Interviewer: The target is a glycosyl hydrolase family 28-related protein from Halocatena marina, possibly just one domain of it: MHESADTLFDIRDYGVTDDGEHYDTDAIQFALDDCAASGGTVYVSAGDYLSAALTVRDQTTLHVAAGATLRFVR

The starting binder is a 118-residue nanobody: EVQLVESGGGLVQPGGSLRLSCAASGYTLSNKNVGWYRQAPGKGREFVAAISRGGILYYADSVKGRFTISRDNSKNTVYLQMNSLRAEDTAVYYCAAFDRGYRGSAYWGQGTQVTVSS

In silico complex, binder last:
Amino acid sequence: MHESADTLFDIRDYGVTDDGEHYDTDAIQFALDDCAASGGTVYVSAGDYLSAALTVRDQTTLHVAAGATLRFVR
Amino acid sequence: EVQLVESGGGLVQPGGSLRLSCAASGYTLSNKNVGWYRQAPGKGREFVAAISRGGILYYADSVKGRFTISRDNSKNTVYLQMNSLRAEDTAVYYCAAFDRGYRGSAYWGQGTQVTVSS
């Protein structure tokens, strides 16, 4: 049996809109929570994302790729 | 070829319960992230709950403690148990499944109406 180890958690798999206008907060936080269960990297792929505050847990790297913009609303 | 079909919606009194089902054909849900979203008239689509392919659950704050998402891989189905329903839960509920490696590759069902009315 070959287990695929998930160490990369691409936010596109978590329901982002990536339009820079709608909040992607829940989608990104879902990816962060999934990643924290085993450790790894949450990958913010190319696109425009708008988010409120996020909680980054232990064992997690947040990686913003080339071509990605993550904007936080105060 | 790929179909997600929501069912289980209906009219219910405040405080009541409903169980929604999202059944897939032509597509396997067990290795997908699956989410529930809702849209009330005149409002944008709102995230409700999701289950990752690894089994991690995530809920919007407004439904925590009242809604439970689950997956039955033998039936290729994801469920949303909705308890303690309130008028503000009235909406069309949609399930969506996400496939890594495809931008815009989310698959959506047609929706099922949930109406909570006294």

With each chain numbered sequentially, where do they meet?

Designer: Structures and outcomes alike are computational here: a prediction, rather than an assay, decides each verdict. The target site includes an acidic helical face, with Phe30 among Asp26, Asp33 and Asp34, a loop containing Asp13, Tyr14 and Gly15, and a neighbouring strand. The binder's second complementarity-determining region, CDR2, covers the helix, while CDR1 and CDR3 meet the loop.

Interviewer: The first trial is p.Asn33Pro. The binder's Asn33, in CDR1, hydrogen-bonds to the backbone of target Asp13 and rests against Tyr14. Keep or toss?

Designer: Toss; predicted binding worsens sharply, and no reliable bound arrangement emerges. Proline has no hydrogen-bonding side chain and restricts the backbone, either of which could be responsible. The starting design remains the incumbent, the best so far, on which each trial builds.

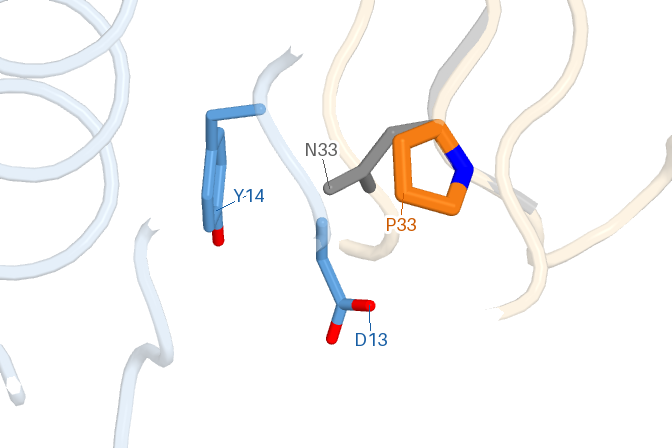
The p.Asn33Pro substitution is laid onto the earlier pose near target Asp13 and Tyr14, with the old side chain gray, the new one orange and target residues blue. Each close-up shows one of several predicted models, with close polar atoms joined by dashes; the description keeps to bonds found in a majority of the models.

Interviewer: In the binder, CDR2's Gly54 has no steady target contact, and CDR3's Gly101 just grazes target Asp13. Is predicted binding enhanced by p.Gly54Tyr/p.Gly101Asp?

Designer: Yes, enhanced, and both substitutions enter the incumbent. Tyr54 lies against Phe9 on the target's strand, while Asp101 makes no consistent contact. The added aromatic packing is a plausible reason, though neither substitution is tested alone.

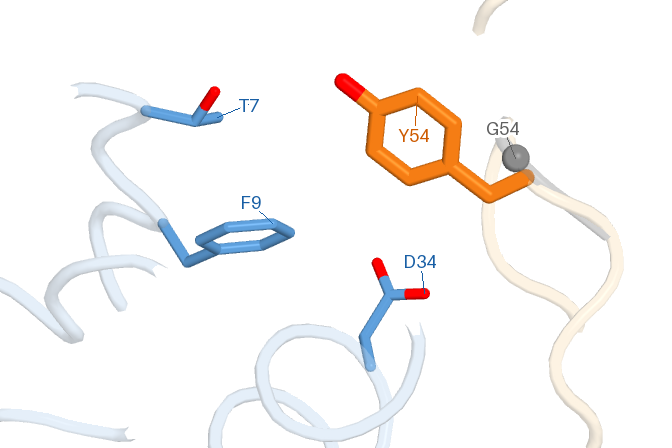
The p.Gly54Tyr substitution is shown with target Thr7, Phe9 and Asp34.

Interviewer: In CDR2, Ile51 brushes target Phe30, and Ile56 lies across target Asp33, Asp34 and Ala37. How do you rate p.Ile51Leu/p.Ile56Lys?

Designer: Very harmful, most likely. The prediction cannot place the binder with confidence. Lysine might seem suited to those aspartates, but may fit less well than compact isoleucine; Leu51 could also disturb CDR2.

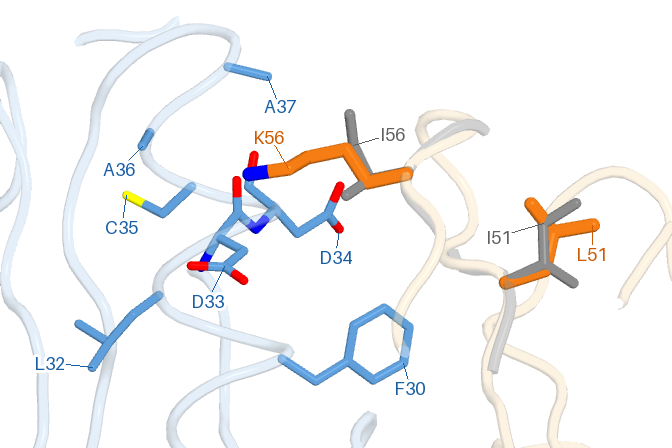
The p.Ile51Leu/p.Ile56Lys variant is laid onto the earlier pose beside target Phe30, Asp33, Asp34 and Ala37.

Interviewer: Next is p.Asn33Pro/p.Phe98Ser. Binder Asn33 meets target Asp13 and Tyr14, and Phe98 in CDR3 covers those two and Gly15. Keep or toss?

Designer: Toss; modelled binding is far worse, with no dependable complex. Pro33 is already damaging alone, so this says little about serine, although it would offer the target loop much less surface.

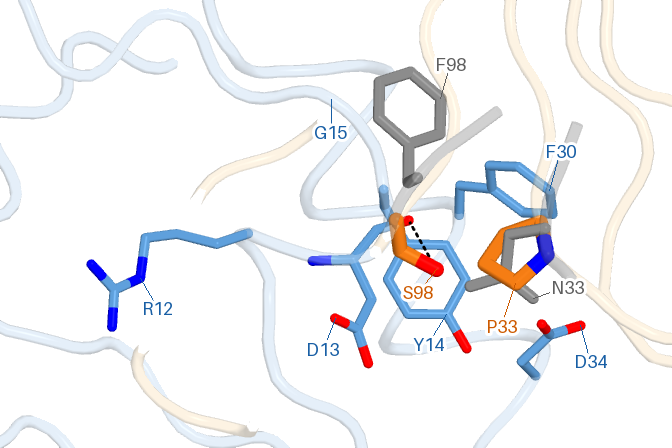
The p.Asn33Pro/p.Phe98Ser variant is shown with target Asp13, Tyr14, Gly15 and Phe30.

Interviewer: Does p.Asn33Glu, replacing the amide that bonds to target Asp13's backbone, enhance predicted binding?

Designer: No, it is greatly diminished, and the binder's placement becomes uncertain. Glutamate is longer, cannot ordinarily donate a hydrogen bond, and brings negative charge to an acidic surface. Since it lacks proline's backbone restriction, losing asparagine itself seems to matter.

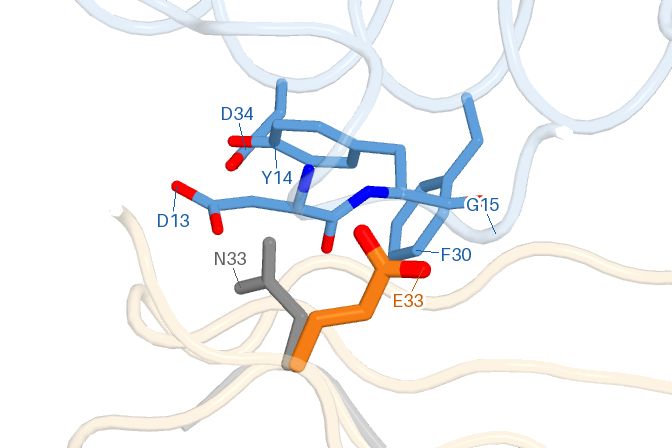
The p.Asn33Glu substitution is laid onto the earlier pose near target Asp13, Tyr14 and Asp34.

Interviewer: Rate p.Ser52Glu/p.Ile56Leu. In CDR2, Ser52 sits against target Phe30 and hydrogen-bonds to Asp34, while Ile56 touches target Asp33, Asp34 and Ala37.

Designer: Strongly harmful, by prediction, leaving no trustworthy pose. I suspect that glutamate crowds the helix and repels target Asp34, but leucine's share cannot be separated out.

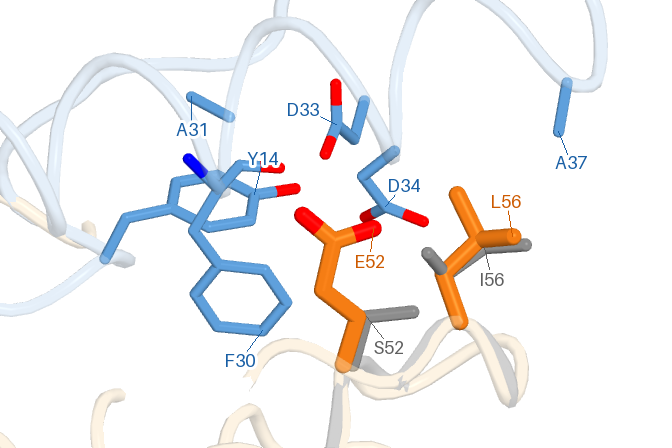
The p.Ser52Glu/p.Ile56Leu variant is laid onto the earlier pose beside target Phe30, Asp33, Asp34 and Ala37.

Interviewer: With p.Phe98Ile, a branched aliphatic side chain replaces the binder's ring over target Asp13, Tyr14 and Gly15. Keep or toss?

Designer: Toss; computed binding falls a long way. Ile98 still meets Asp13 and Tyr14 but no longer reaches Gly15. Being hydrophobic is apparently insufficient here, and the side chain's shape probably matters too.

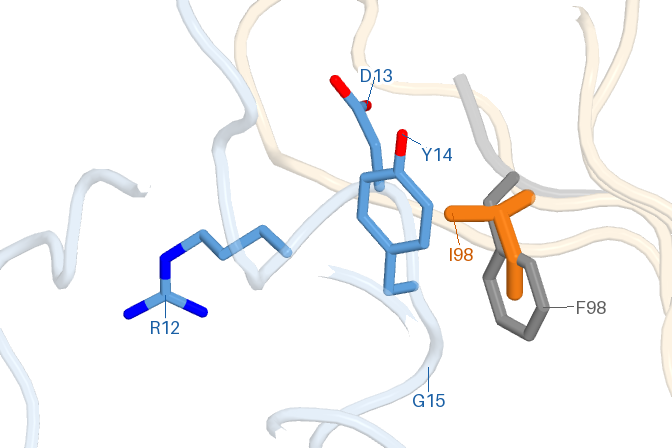
The p.Phe98Ile substitution is shown with target Arg12, Asp13, Tyr14 and Gly15.

Interviewer: The binder's Ala50, in CDR2, rests against target Phe30. Is predicted binding enhanced by p.Ala50Thr?

Designer: No, much diminished, and no convincing complex appears. Threonine adds only a methyl and a hydroxyl, which suggests that there is little spare room, or little tolerance for polarity, beside that ring.

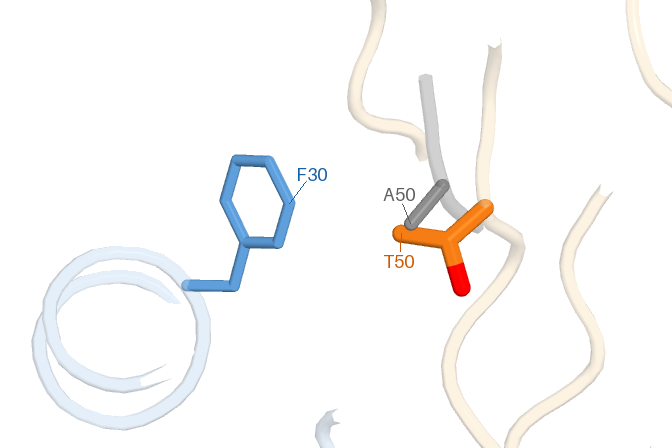
The p.Ala50Thr substitution is shown with target Phe30.

Interviewer: How do you rate p.Ala50Tyr/p.Tyr58Met? Both CDR2 residues touch target Phe30, and Tyr58 also contacts target Gln29 and hydrogen-bonds to Asp26.

Designer: Most likely very harmful; the prediction settles on no clear pose. Tyrosine at 50 may overfill the space, while methionine at 58 gives up both ring and hydroxyl. Either could account for the result.

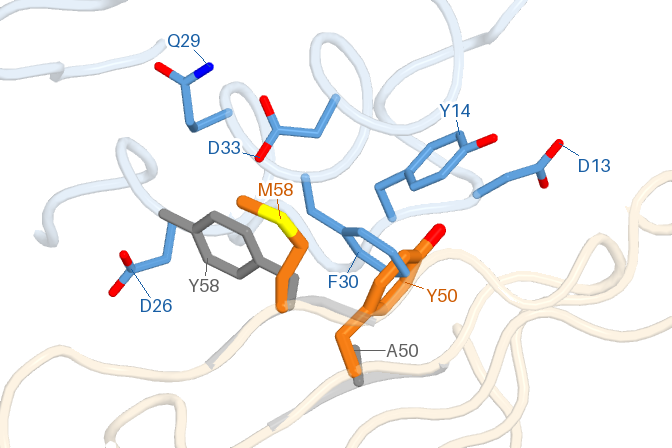
The p.Ala50Tyr/p.Tyr58Met variant is laid onto the earlier pose near target Asp26, Gln29 and Phe30.

Interviewer: Now p.Ile56Arg puts a positive charge where the binder's isoleucine meets target Asp33, Asp34 and Ala37. Keep or toss?

Designer: Toss; expected binding worsens greatly. Arg56 touches the same three residues and even hydrogen-bonds to Asp33's backbone. However, binder Ser52 loses its packing against target Asp34, and binder Tyr58 loses its hydrogen bond to target Asp26. Accommodating the long side chain may shift CDR2, so one new bond comes at the expense of the wider fit.

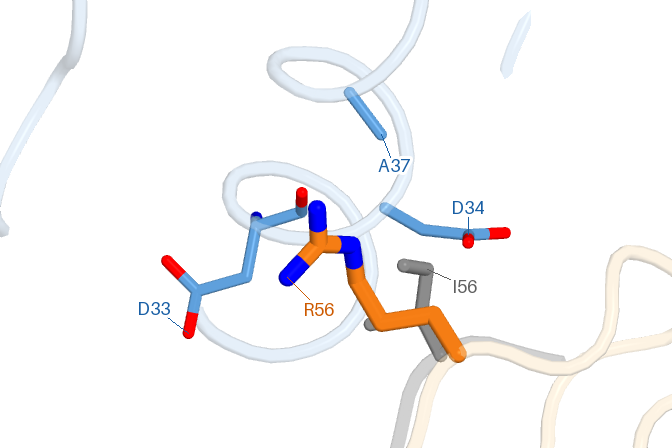
The p.Ile56Arg substitution is shown with target Asp33, Asp34 and Ala37.

Interviewer: Binder Tyr54 touches target Phe9, and binder Phe98 spans target Asp13 to Gly15. Does p.Tyr54Gln/p.Phe98Asn enhance modelled binding?

Designer: No, it drops steeply, and the contacts cannot be read reliably. Exchanging two rings for polar amides probably removes packing in two places, though their separate costs are unknown.

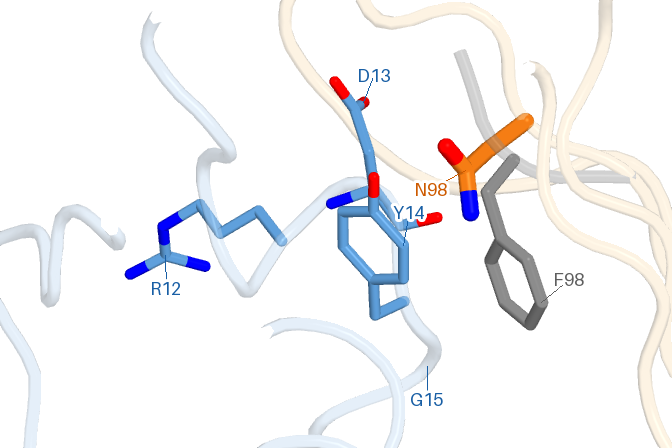
The p.Phe98Asn substitution is laid onto the earlier pose beside target Arg12, Asp13, Tyr14 and Gly15.

Interviewer: Rate p.Tyr54Phe/p.Asp99Arg. The binder's Tyr54 rests on target Phe9, and CDR3's Asp99 only skims target Asp13.

Designer: Neutral, most likely, so the incumbent stays. Phe54 keeps the Phe9 contact, and Arg99 still only skims Asp13. Unless the two effects cancel, the hydroxyl at 54 looks dispensable and the charge at 99 matters little in this design.

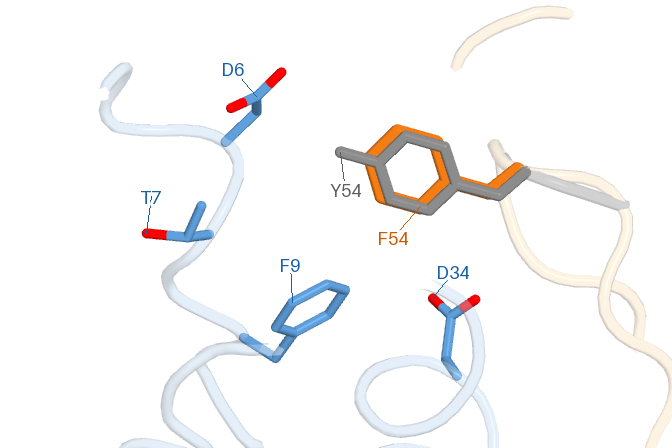
The p.Tyr54Phe substitution is shown with target Asp6, Thr7, Phe9 and Asp34.

Interviewer: Then p.Ser52Tyr replaces the binder serine that touches target Phe30 and hydrogen-bonds to Asp34. Keep or toss?

Designer: Toss; predicted binding is much worse, with no well-defined placement. Tyrosine retains a hydroxyl, but carries it on a bulky ring that probably cannot fit so close to the helix.

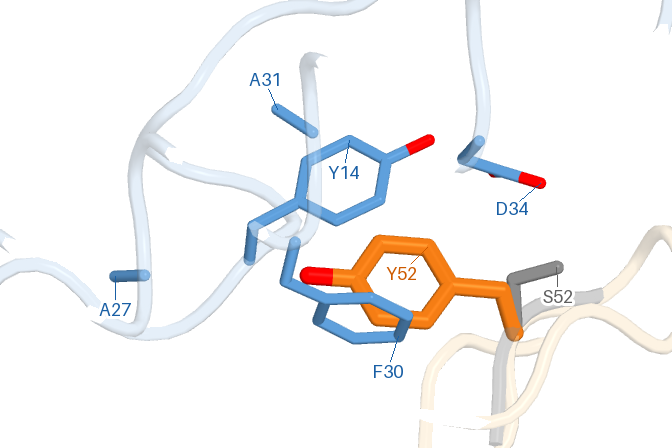
The p.Ser52Tyr substitution is laid onto the earlier pose near target Tyr14, Phe30 and Asp34.

Interviewer: Is computed binding enhanced by p.Phe98Leu, at the binder position covering target Asp13, Tyr14 and Gly15?

Designer: Yes, enhanced, and Leu98 joins the incumbent. It keeps Tyr14 and Gly15 but lets go of Asp13. Binder Asp99 now lies against target Asp13 despite their like charges. Binder Arg100 loses its packing and salt bridge with that aspartate and gains a hydrogen bond to target Arg12's backbone.

Leucine branches farther from the backbone than isoleucine, which may let it retain Gly15. Its advantage over phenylalanine might come from CDR3 resettling, but these mixed contact changes do not fully explain it.

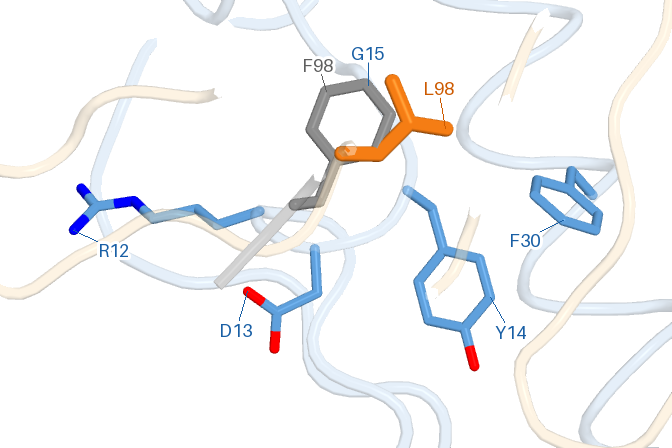
The p.Phe98Leu substitution is shown with target Arg12, Asp13, Tyr14, Gly15 and Phe30.

Interviewer: On this incumbent, how do you rate p.Ser52Tyr? The serine still contacts target Phe30 and bonds to Asp34.

Designer: Again very harmful, most likely, and again without a credible pose. The change in CDR3 apparently makes no room for a ring in this part of CDR2.

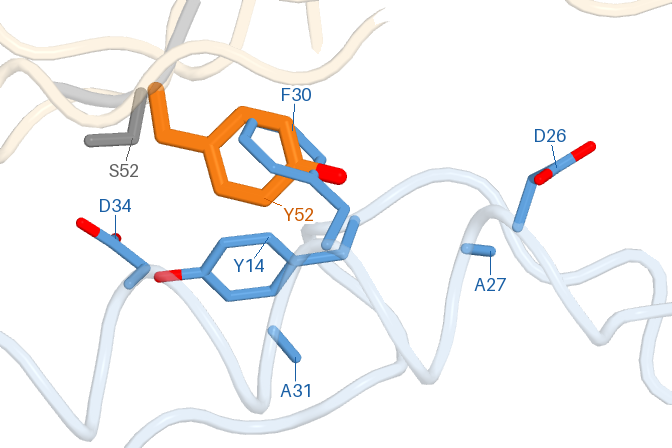
The p.Ser52Tyr substitution is laid onto the earlier pose beside target Asp26, Phe30 and Asp34.

Interviewer: With p.Asn33Tyr, an aromatic replaces the binder asparagine that bonds to target Asp13's backbone and touches Tyr14. Keep or toss?

Designer: Toss; modelled binding worsens severely, and the complex is left unresolved. Tyrosine can donate a hydrogen bond, but presumably not from the same spot. All three replacements at 33 suggest a need for asparagine's short amide.

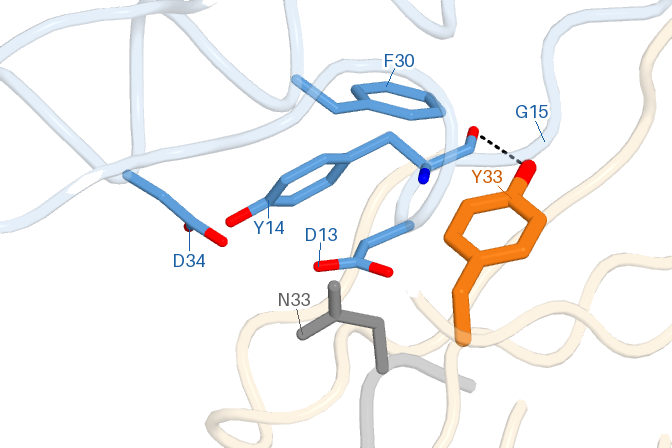
The p.Asn33Tyr substitution is shown with target Asp13, Tyr14, Gly15, Phe30 and Asp34.

Interviewer: Which design comes out best overall?

Designer: The one carrying p.Gly54Tyr/p.Phe98Leu/p.Gly101Asp. It is predicted to bind far better than the start, with a confidently modelled interface. Its sequence is: EVQLVESGGGLVQPGGSLRLSCAASGYTLSNKNVGWYRQAPGKGREFVAAISRYGILYYADSVKGRFTISRDNSKNTVYLQMNSLRAEDTAVYYCAALDRDYRGSAYWGQGTQVTVSS

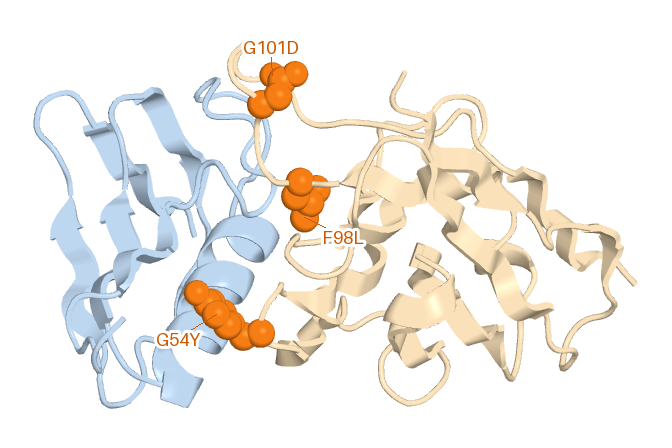
The whole final complex is shown with the target pale blue, the binder pale orange and the side chains that differ from the start as orange spheres.

Interviewer: What does this target want from a binder?

Designer: Against the target helix, the predictions favor small residues: binder Ala50 beside Phe30, and binder Ser52 bonding to Asp34. The binder's Ile56 adds compact packing, while its Tyr58 and framework Phe47 meet target Asp26, though Tyr58 is never changed alone and Phe47 never at all. An aromatic at binder position 54 appears to suit target Phe9.

At the target loop, they favor binder Asn33 for its bond to Asp13's backbone, and leucine at 98, ahead of phenylalanine and far ahead of isoleucine, to cover Tyr14 and Gly15. In the final model, binder Arg100 also bonds to the backbones of target Arg12, Asp13 and Val16 and forms a salt bridge with Asp18, although no substitution tests it.

The predictions disfavor replacing Asn33, enlarging positions 50 or 52, and putting a long positive side chain at 56. Acidic as this site is, they appear to favor close fit and well-placed hydrogen bonds over simply adding opposite charge.